Biochemist: The target is an archaeal methylated-DNA--protein-cysteine methyltransferase.

Target sequence: MGKLKYSTLKEITYTLLQLVPIGKVTTYKLLSEIVGKSPRLIGKVLAENKEIIVIPCHRVIKHSGDIGGYSLGIEFKKKLLEIEGLKICKIGNKLVVSKKNIVNLKEILELR

Starting minibinder: NNEAELEVSEEEQRRIREKRIRRLRRLNKLFGGIKLWSEKEIEEIVDGHEPGLLFMIRVARRLMKEEEEKKNQ

Backbone model:
């Protein structure tokens, strides 16, 4: 099997995001583990998303619960997540959601 | 009406649905022959998410319109 093209990496990542339901989130770490690429590269892929909402990159947070950045700004991400039913707390200078909101994409894909 | 401007047309809904189905089909093939879902299951996944997706598209359109209005004051 040859090296995975960057365009294919993006398509896989975006398709995985379509599985994350409204009101739930996934993490850079889980996506990284499934795709087999660094969380930093996953972050770059998400930043290049041209189909916001349809490809729900706003539902990707850090494993710590920190919601992190977003292409339209962190306040826009916060609003989207709150409308989806997530409670976001400010802890220091970070916006955090409970880890209970993290869906395990490996279980959705039945990859054990 | 402002509410009508936020709506997703039936043609747009069909195009979004078709693209989402094609993406899931491709994922079936890309995982090295792991059969994740049947065609029926793909449609059920996409259709199950569709109401929430359409709602959030409307939300995003409203939020972006509000941000644009703030810039124009």
């Amino acid at each position: 099997m040859g090296k995975l093209k960057y365009s294919t990496l993006k398509e896989i990542t975006y398709t995985l995001l379509q599985l994350v339901p409204i009101g739930k989130v996934t993490t850079y770490k889980l996506l990284s583990e499934i795709v087999g690429k660094s969380p930093r590269l996953i972050g770059k892929v998400l930043a290049e998303n041209k189909e916001i909402i349809v490809i729900p990159c706003h539902r990707v947070i850090k494993h710590s619960g920190d919601i992190g950045g977003y292409s339209l700004g962190i306040e826009f991400k916060k609003k989207l997540l709150e409308i989806e039913g997530l409670k976001i707390c400010k802890i220091g200078n970070k916006l955090v959601v409970s880890k209970k909101n993290i869906v395990n994409l490996k279980e959705i894909l039945e990859l054990r | 009406n402002n509410e009508a401007e936020l709506e997703v047309s039936e043609e747009e809904q069909r195009r979004i649905r078709e693209k989402r189905i094609r993406r899931l089909r491709r994922l079936n093939k890309l995982f090295g022959g792991i059969k994740l879902w049947s065609e029926k299951e793909i449609e059920e996944i996409v259709d199950g998410h569709e109401p929430g997706l359409l709602f959030m598209i409307r939300v995003a359109r409203r939020l972006m319109k509000e941000e644009e209005e703030k810039k124009n004051q």

Structural biologist: All the structures and binding outcomes here are computed predictions, and none comes from an assay.

Biochemist: The first round is I57Y in the binder. Is that variant predicted to bind more strongly?

Structural biologist: No, it appears to bind far more weakly. I57, in the binder's second helix, rests against target I53, and tyrosine keeps that contact. The contacts don't explain the loss, though a long ring with a polar tip may suit this hydrophobic spot poorly. The starting design remains the parent.

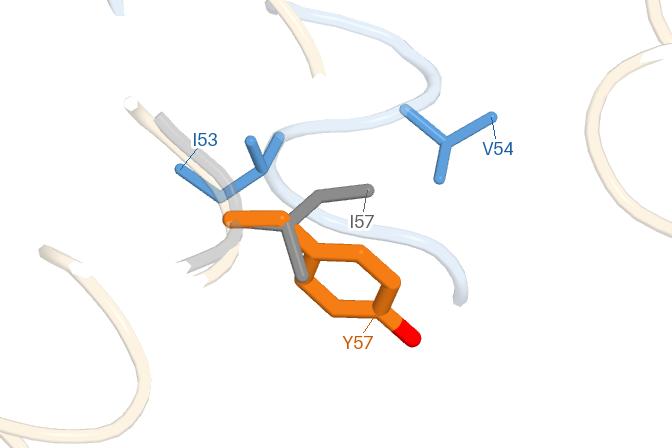
I57Y near target I53 and V54, with the old side chain in gray, the new one in orange and target residues in blue. In every panel, a dashed line is a polar contact in that particular model; the description keeps to bonds found in a majority of the models.

Biochemist: R23Q: keep or toss?

Structural biologist: Either, since predicted binding hardly changes, so the parent stays. In the first helix, R23 lies against target T15 and I55, hydrogen-bonds to Q18 and forms a salt bridge with E51. Glutamine keeps only T15 and Q18. Binder R20 gains hydrogen bonds to target Q18 and the V54 backbone, which may compensate.

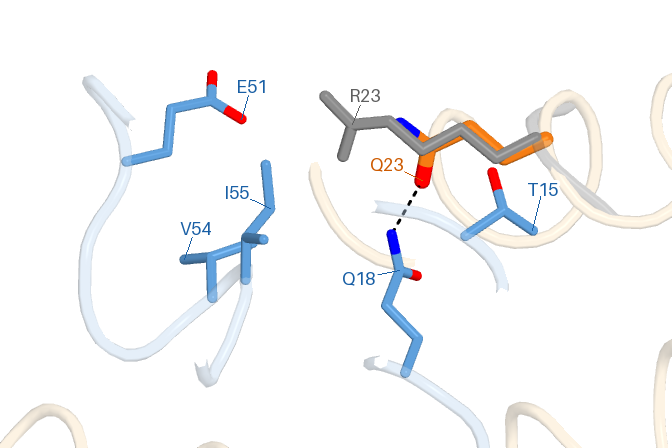
R23Q with target T15, Q18, E51, V54 and I55.

Biochemist: If the binder carried L24K, F31I and I45V, would binding get stronger?

Structural biologist: No, it is predicted to weaken sharply. L24 sits against target T15, whereas lysine only grazes T15, Q18 and L19. Loop position 31 has no steady contact either way, and valine at 45 loses a faint touch on target L19. Binder R20, W37 and H49 each lose a contact too. A charge replacing leucine is a plausible culprit, but the three effects can't be separated.

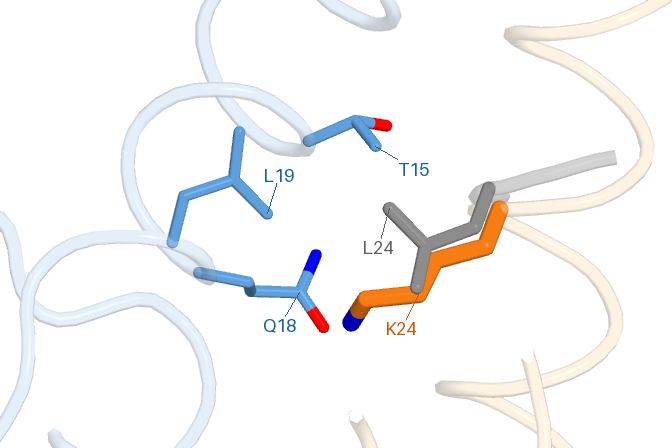
L24K with target T15, Q18 and L19.

Biochemist: True or false: with L27V, the binder no longer binds as well as the parent.

Structural biologist: True, it is predicted to bind less well. Both side chains meet target I12 and T15 from the first helix. Valine is shorter and less favorable in helices, so I suspect looser packing against the same partners.

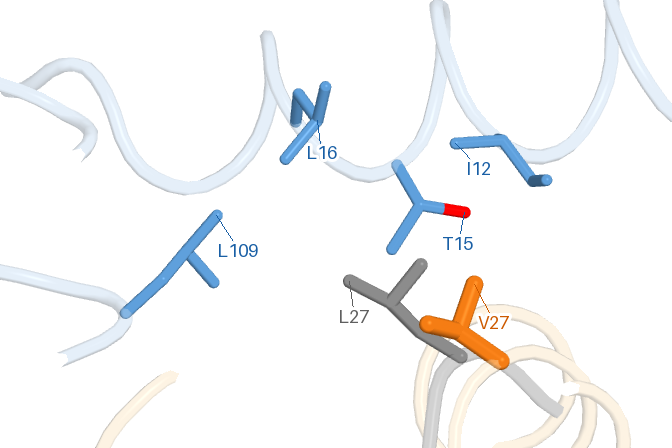
L27V with target I12, T15, L16 and L109.

Biochemist: Does combining R23Q, F31S and I45K weaken binding?

Structural biologist: Yes, greatly, in the prediction. Q23 again gives up target E51 and I55, but that was tolerated alone, which points toward the other mutations or the combination. Position 31 still has no steady partner, and K45 brushes target L19 as isoleucine did. Replacing two hydrophobic residues with polar ones might disturb the binder's own packing.

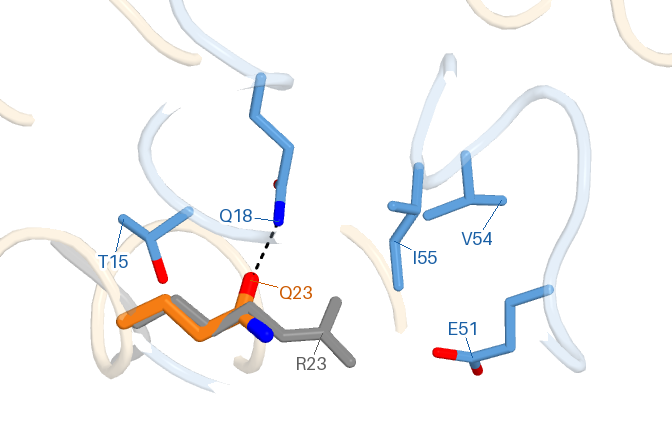
R23Q with target T15, Q18, E51, V54 and I55.

Biochemist: Is the V59A variant predicted to bind more strongly?

Structural biologist: Yes, it appears to, and it becomes the parent. Valine and alanine both contact target I83, so the gain isn't from a new partner at this position. Alanine favors helices and takes less room, which may help the second helix settle against the target.

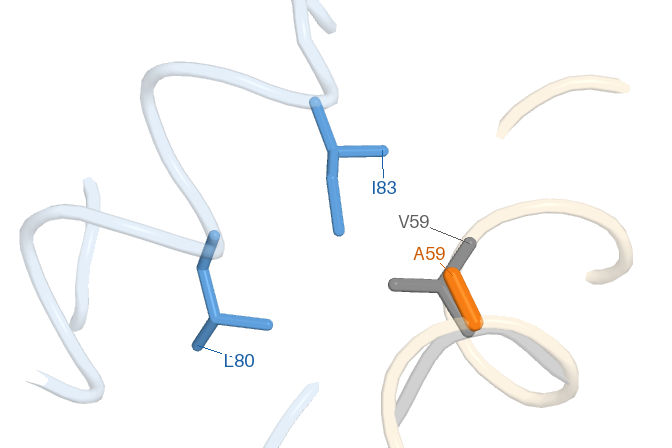
V59A with target L80 and I83.

Biochemist: R20W, R25K and W37L together: keep or toss?

Structural biologist: Toss; predicted binding worsens. W20 still lies against target Q18, but loses arginine's backbone hydrogen bond with it and the contact with V54. Position 25 has no steady partner before or after. In the loop, W37 spans target L19 and L109, and leucine holds neither. Losing that hydrophobic bridge is a likely cost, though it isn't isolated.

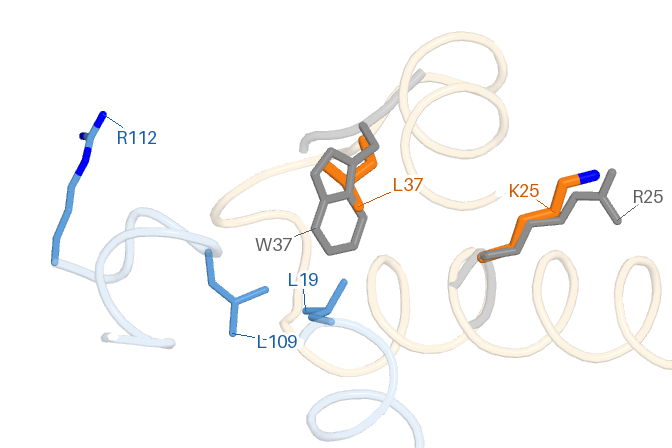
W37L and R25K with target L19, L109 and R112.

Biochemist: Would binding get stronger if the binder carried L36W, W37H and L53S?

Structural biologist: No, it is expected to weaken a great deal. W36 loses leucine's faint contact with target R112, H37 lets go of target L19 and L109, and serine at binder position 53 only skims target I53. Two hydrophobic contacts give way to smaller, more polar side chains at once, and either could matter.

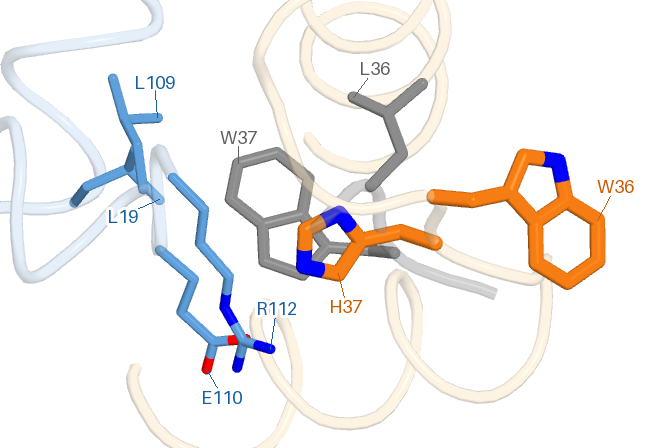
W37H and L36W with target L19, L109, E110 and R112.

Biochemist: True or false: with R20H, F31M and L36P, the binder no longer binds as well as the parent.

Structural biologist: False; it is predicted to bind better, and all three carry forward. H20 stays against target Q18 but loses the backbone hydrogen bond and V54. M31 trades phenylalanine's contact with target M1 for light touches on target I12 and I34, and P36 has no steady partner. Binder R23 and L24 also shed contacts, so the contacts don't explain the gain. Proline might stiffen the loop usefully, but no single mutation can take the credit.

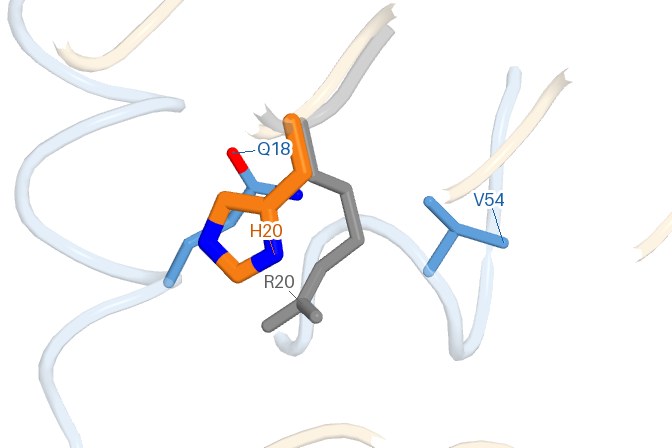
R20H with target Q18 and V54.

Biochemist: Does L24A weaken binding?

Structural biologist: Yes, the prediction says it does. In this parent, L24 only grazes target T15 and L19, and alanine retains just the touch on T15. Leucine's bulk may help fill the edge of the interface or support neighboring binder side chains.

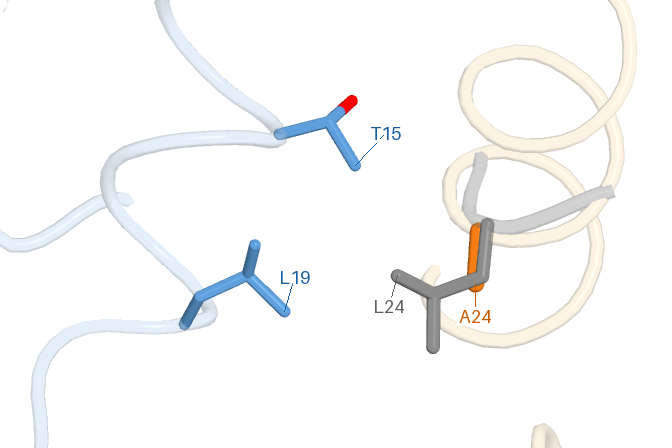
L24A with target T15 and L19.

Biochemist: Is a variant with H20W, G32P and M64K predicted to bind more strongly?

Structural biologist: No, it appears comparable, so the parent stands. Tryptophan lies against target Q18 as histidine does, and loop position 32 makes no steady contact either way. K64 keeps methionine's contact with target F76, perhaps through the hydrocarbon part of its side chain. Binder L27 also picks up target I12.

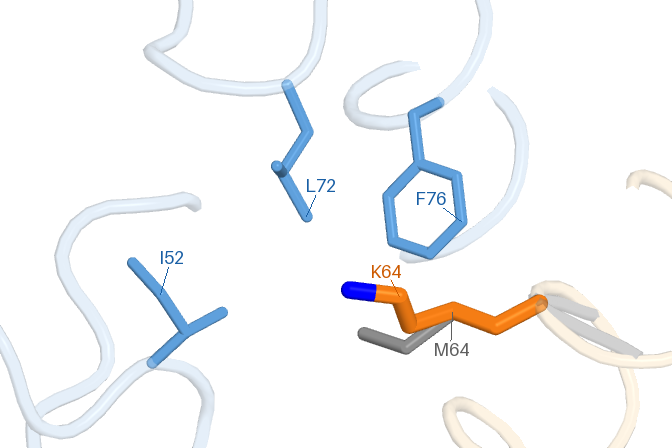
M64K with target I52, L72 and F76.

Biochemist: I57Y on the current parent: keep or toss?

Structural biologist: Toss; modelled binding worsens. Tyrosine again contacts target I53, while binder L53 shifts from target I53 to V54, and L24 gains target T15. The ring may be displacing its neighbor. With a loss in two backgrounds, isoleucine looks the better fit.

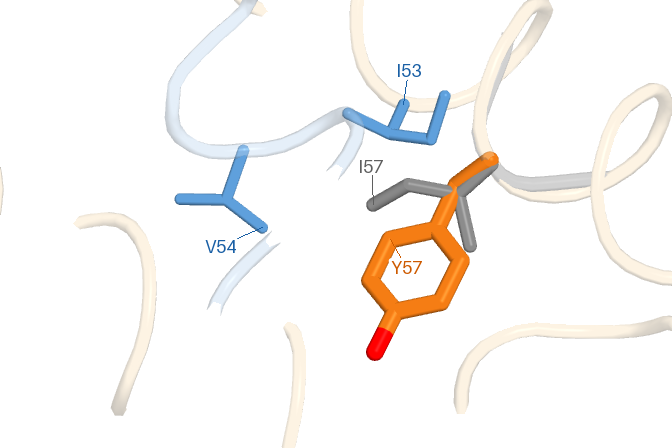
I57Y with target I53 and V54.

Biochemist: If the binder carried G33E, L53W and A60F, would binding get stronger?

Structural biologist: No, it is predicted to fall steeply. E33 loses glycine's slight contact with target R112, and W53 hardly reaches target I53. A60 contacts only target I53, while phenylalanine adds I52, L72 and F76, so more contacts need not mean a better fit. Two large rings may crowd the second helix, though replacing the loop glycine could also hurt.

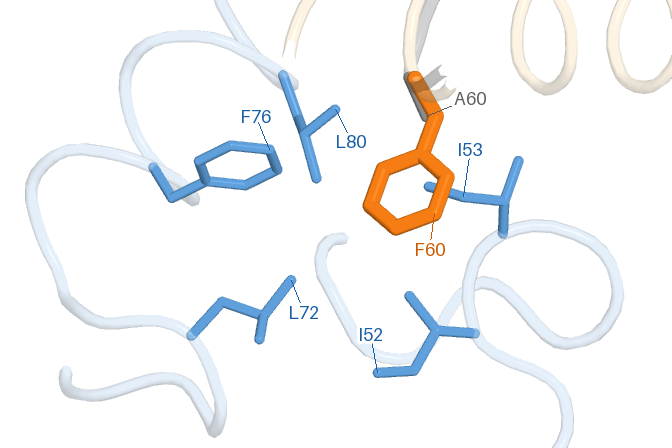
A60F with target I52, I53, L72, F76 and L80.

Biochemist: True or false: with I45L, the binder no longer binds as well as the parent.

Structural biologist: False; it is predicted to bind about as well, and the parent is unchanged. Isoleucine's faint touch on target L19 disappears, and binder L24 settles onto target T15. That touch seems dispensable, at least with a similar hydrophobic residue at 45.

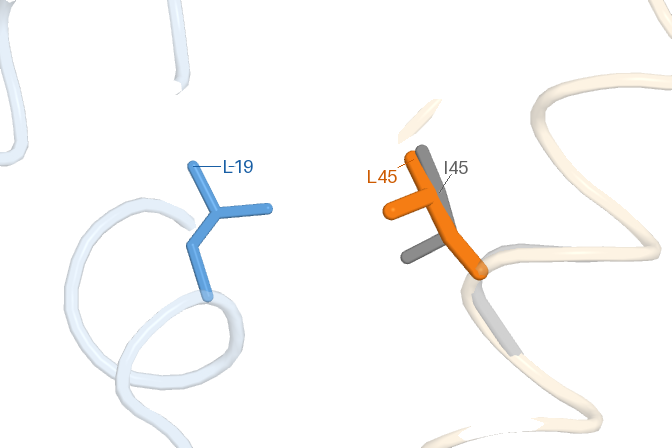
I45L with target L19.

Biochemist: Do W37F, A59V and N72K together weaken binding?

Structural biologist: No, predicted binding looks unaffected, and we keep the parent. Unlike leucine or histidine, F37 holds both target L19 and L109, suggesting that a large hydrophobic ring suffices. V59 still meets target I83, and position 72 has no steady partner. Binder L24, L27 and I45 gain contacts, while L63 loses target I83 and E67 loses its salt bridge to target K79. Alanine's earlier advantage may be offset here, or may depend on the background.

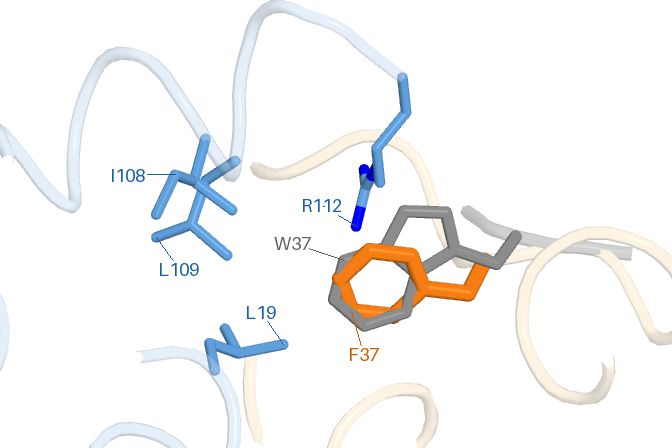
W37F with target L19, I108, L109 and R112.

Biochemist: Is the M64I variant predicted to bind more strongly?

Structural biologist: No, it appears much the same and isn't carried forward. Isoleucine meets target F76 just as methionine does, and binder L27 gains target I12. Along with the lysine variant, this suggests that position 64 is forgiving.

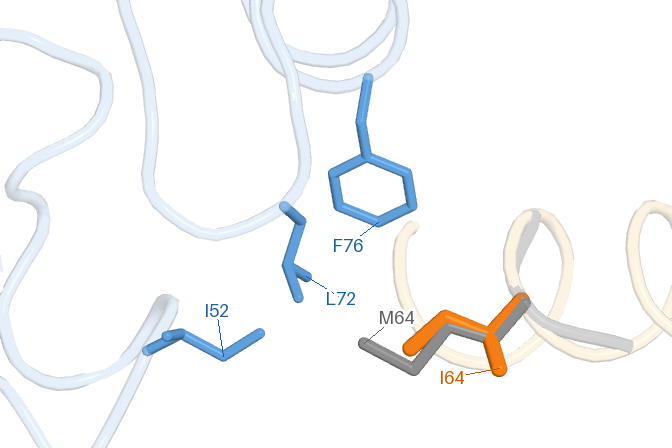
M64I with target I52, L72 and F76.

Biochemist: M56F: keep or toss?

Structural biologist: Toss; computed binding is far worse. M56 nestles among target I22, L80, I83 and E84. Phenylalanine keeps those and adds I53 and H58, but binder L53 loses target I53 and F55 loses target I83. I infer that flexible methionine fits this pocket, whereas a rigid ring pushes its neighbors out of place.

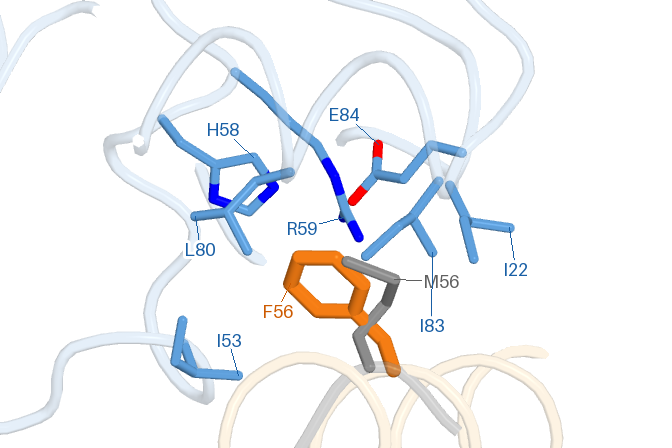
M56F with target I22, I53, H58, R59, L80, I83 and E84.

Biochemist: Would binding get stronger with M56Y, M64F and E67Q?

Structural biologist: No, it is predicted to be much weaker. The parent has M56 in its pocket, M64 on target F76 and E67 paired with target K79. The variant can't be placed reliably on the target, so its contacts are unknown. Given the phenylalanine result, a ring at 56 is my main suspect, but the other two may contribute.

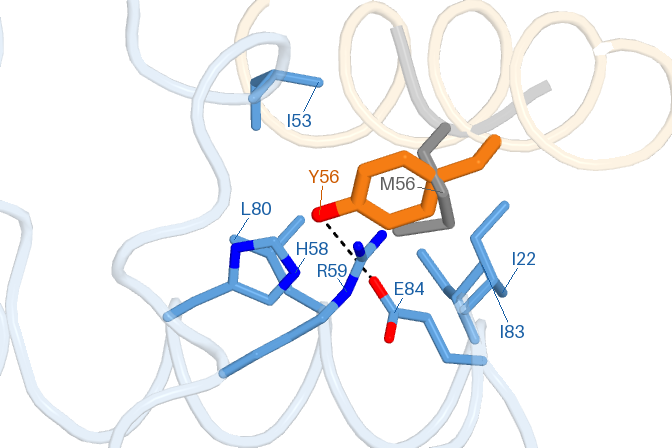
M56Y with target I22, I53, H58, R59, L80, I83 and E84.

Biochemist: True or false: with R23Q, the current parent no longer binds as well.

Structural biologist: False; it is expected to bind about equally well, so R23 stays. Here arginine forms salt bridges with target E11 and E51 and lies against T15 and I55. Glutamine keeps T15 and adds a hydrogen bond to Q18. Those bridges may be worth little overall, as is common for charge pairs exposed to water.

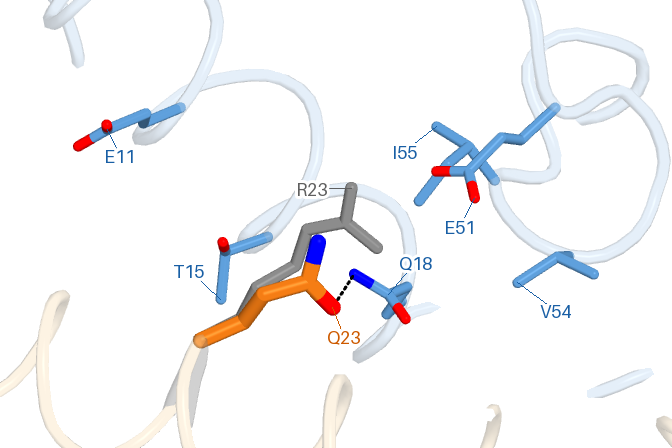
R23Q with target E11, T15, Q18, E51, V54 and I55.

Biochemist: Which design comes out best overall?

Structural biologist: The one carrying R20H, F31M, L36P and V59A. It is predicted to bind far better than the start, and its modelled interface is confident.

Final sequence: NNEAELEVSEEEQRRIREKHIRRLRRLNKLMGGIKPWSEKEIEEIVDGHEPGLLFMIRAARRLMKEEEEKKNQ

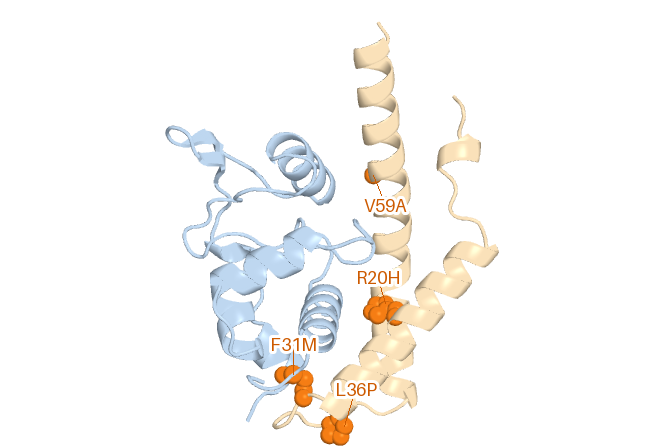
The final complex, with the target in pale blue, the binder in pale orange and side chains that differ from the start as orange spheres.

Biochemist: So what does this target want from a binder?

Structural biologist: The predictions favor hydrophobic side chains of well-matched size. On the second helix, that means flexible M56 in the pocket of target I22, L80, I83 and E84, with L53, I57 and small A60 against target I53. F55, A59 and L63 cover target I83, and alanine at 59 did better than valine when changed alone. The loop favors tryptophan or phenylalanine at 37, across target L19 and L109. The first helix favors leucine at 24 and 27, near target T15.

There is more freedom elsewhere: position 23 takes arginine or glutamine, 45 isoleucine or leucine, and 64 methionine, isoleucine or apparently lysine. The predictions argue against phenylalanine at 56, tyrosine at 57 and shorter side chains at 24 or 27. Less certainly, because those mutations came in groups, they also disfavor tyrosine at 56, large rings at 53 and 60, serine at 53, and leucine or histidine at 37.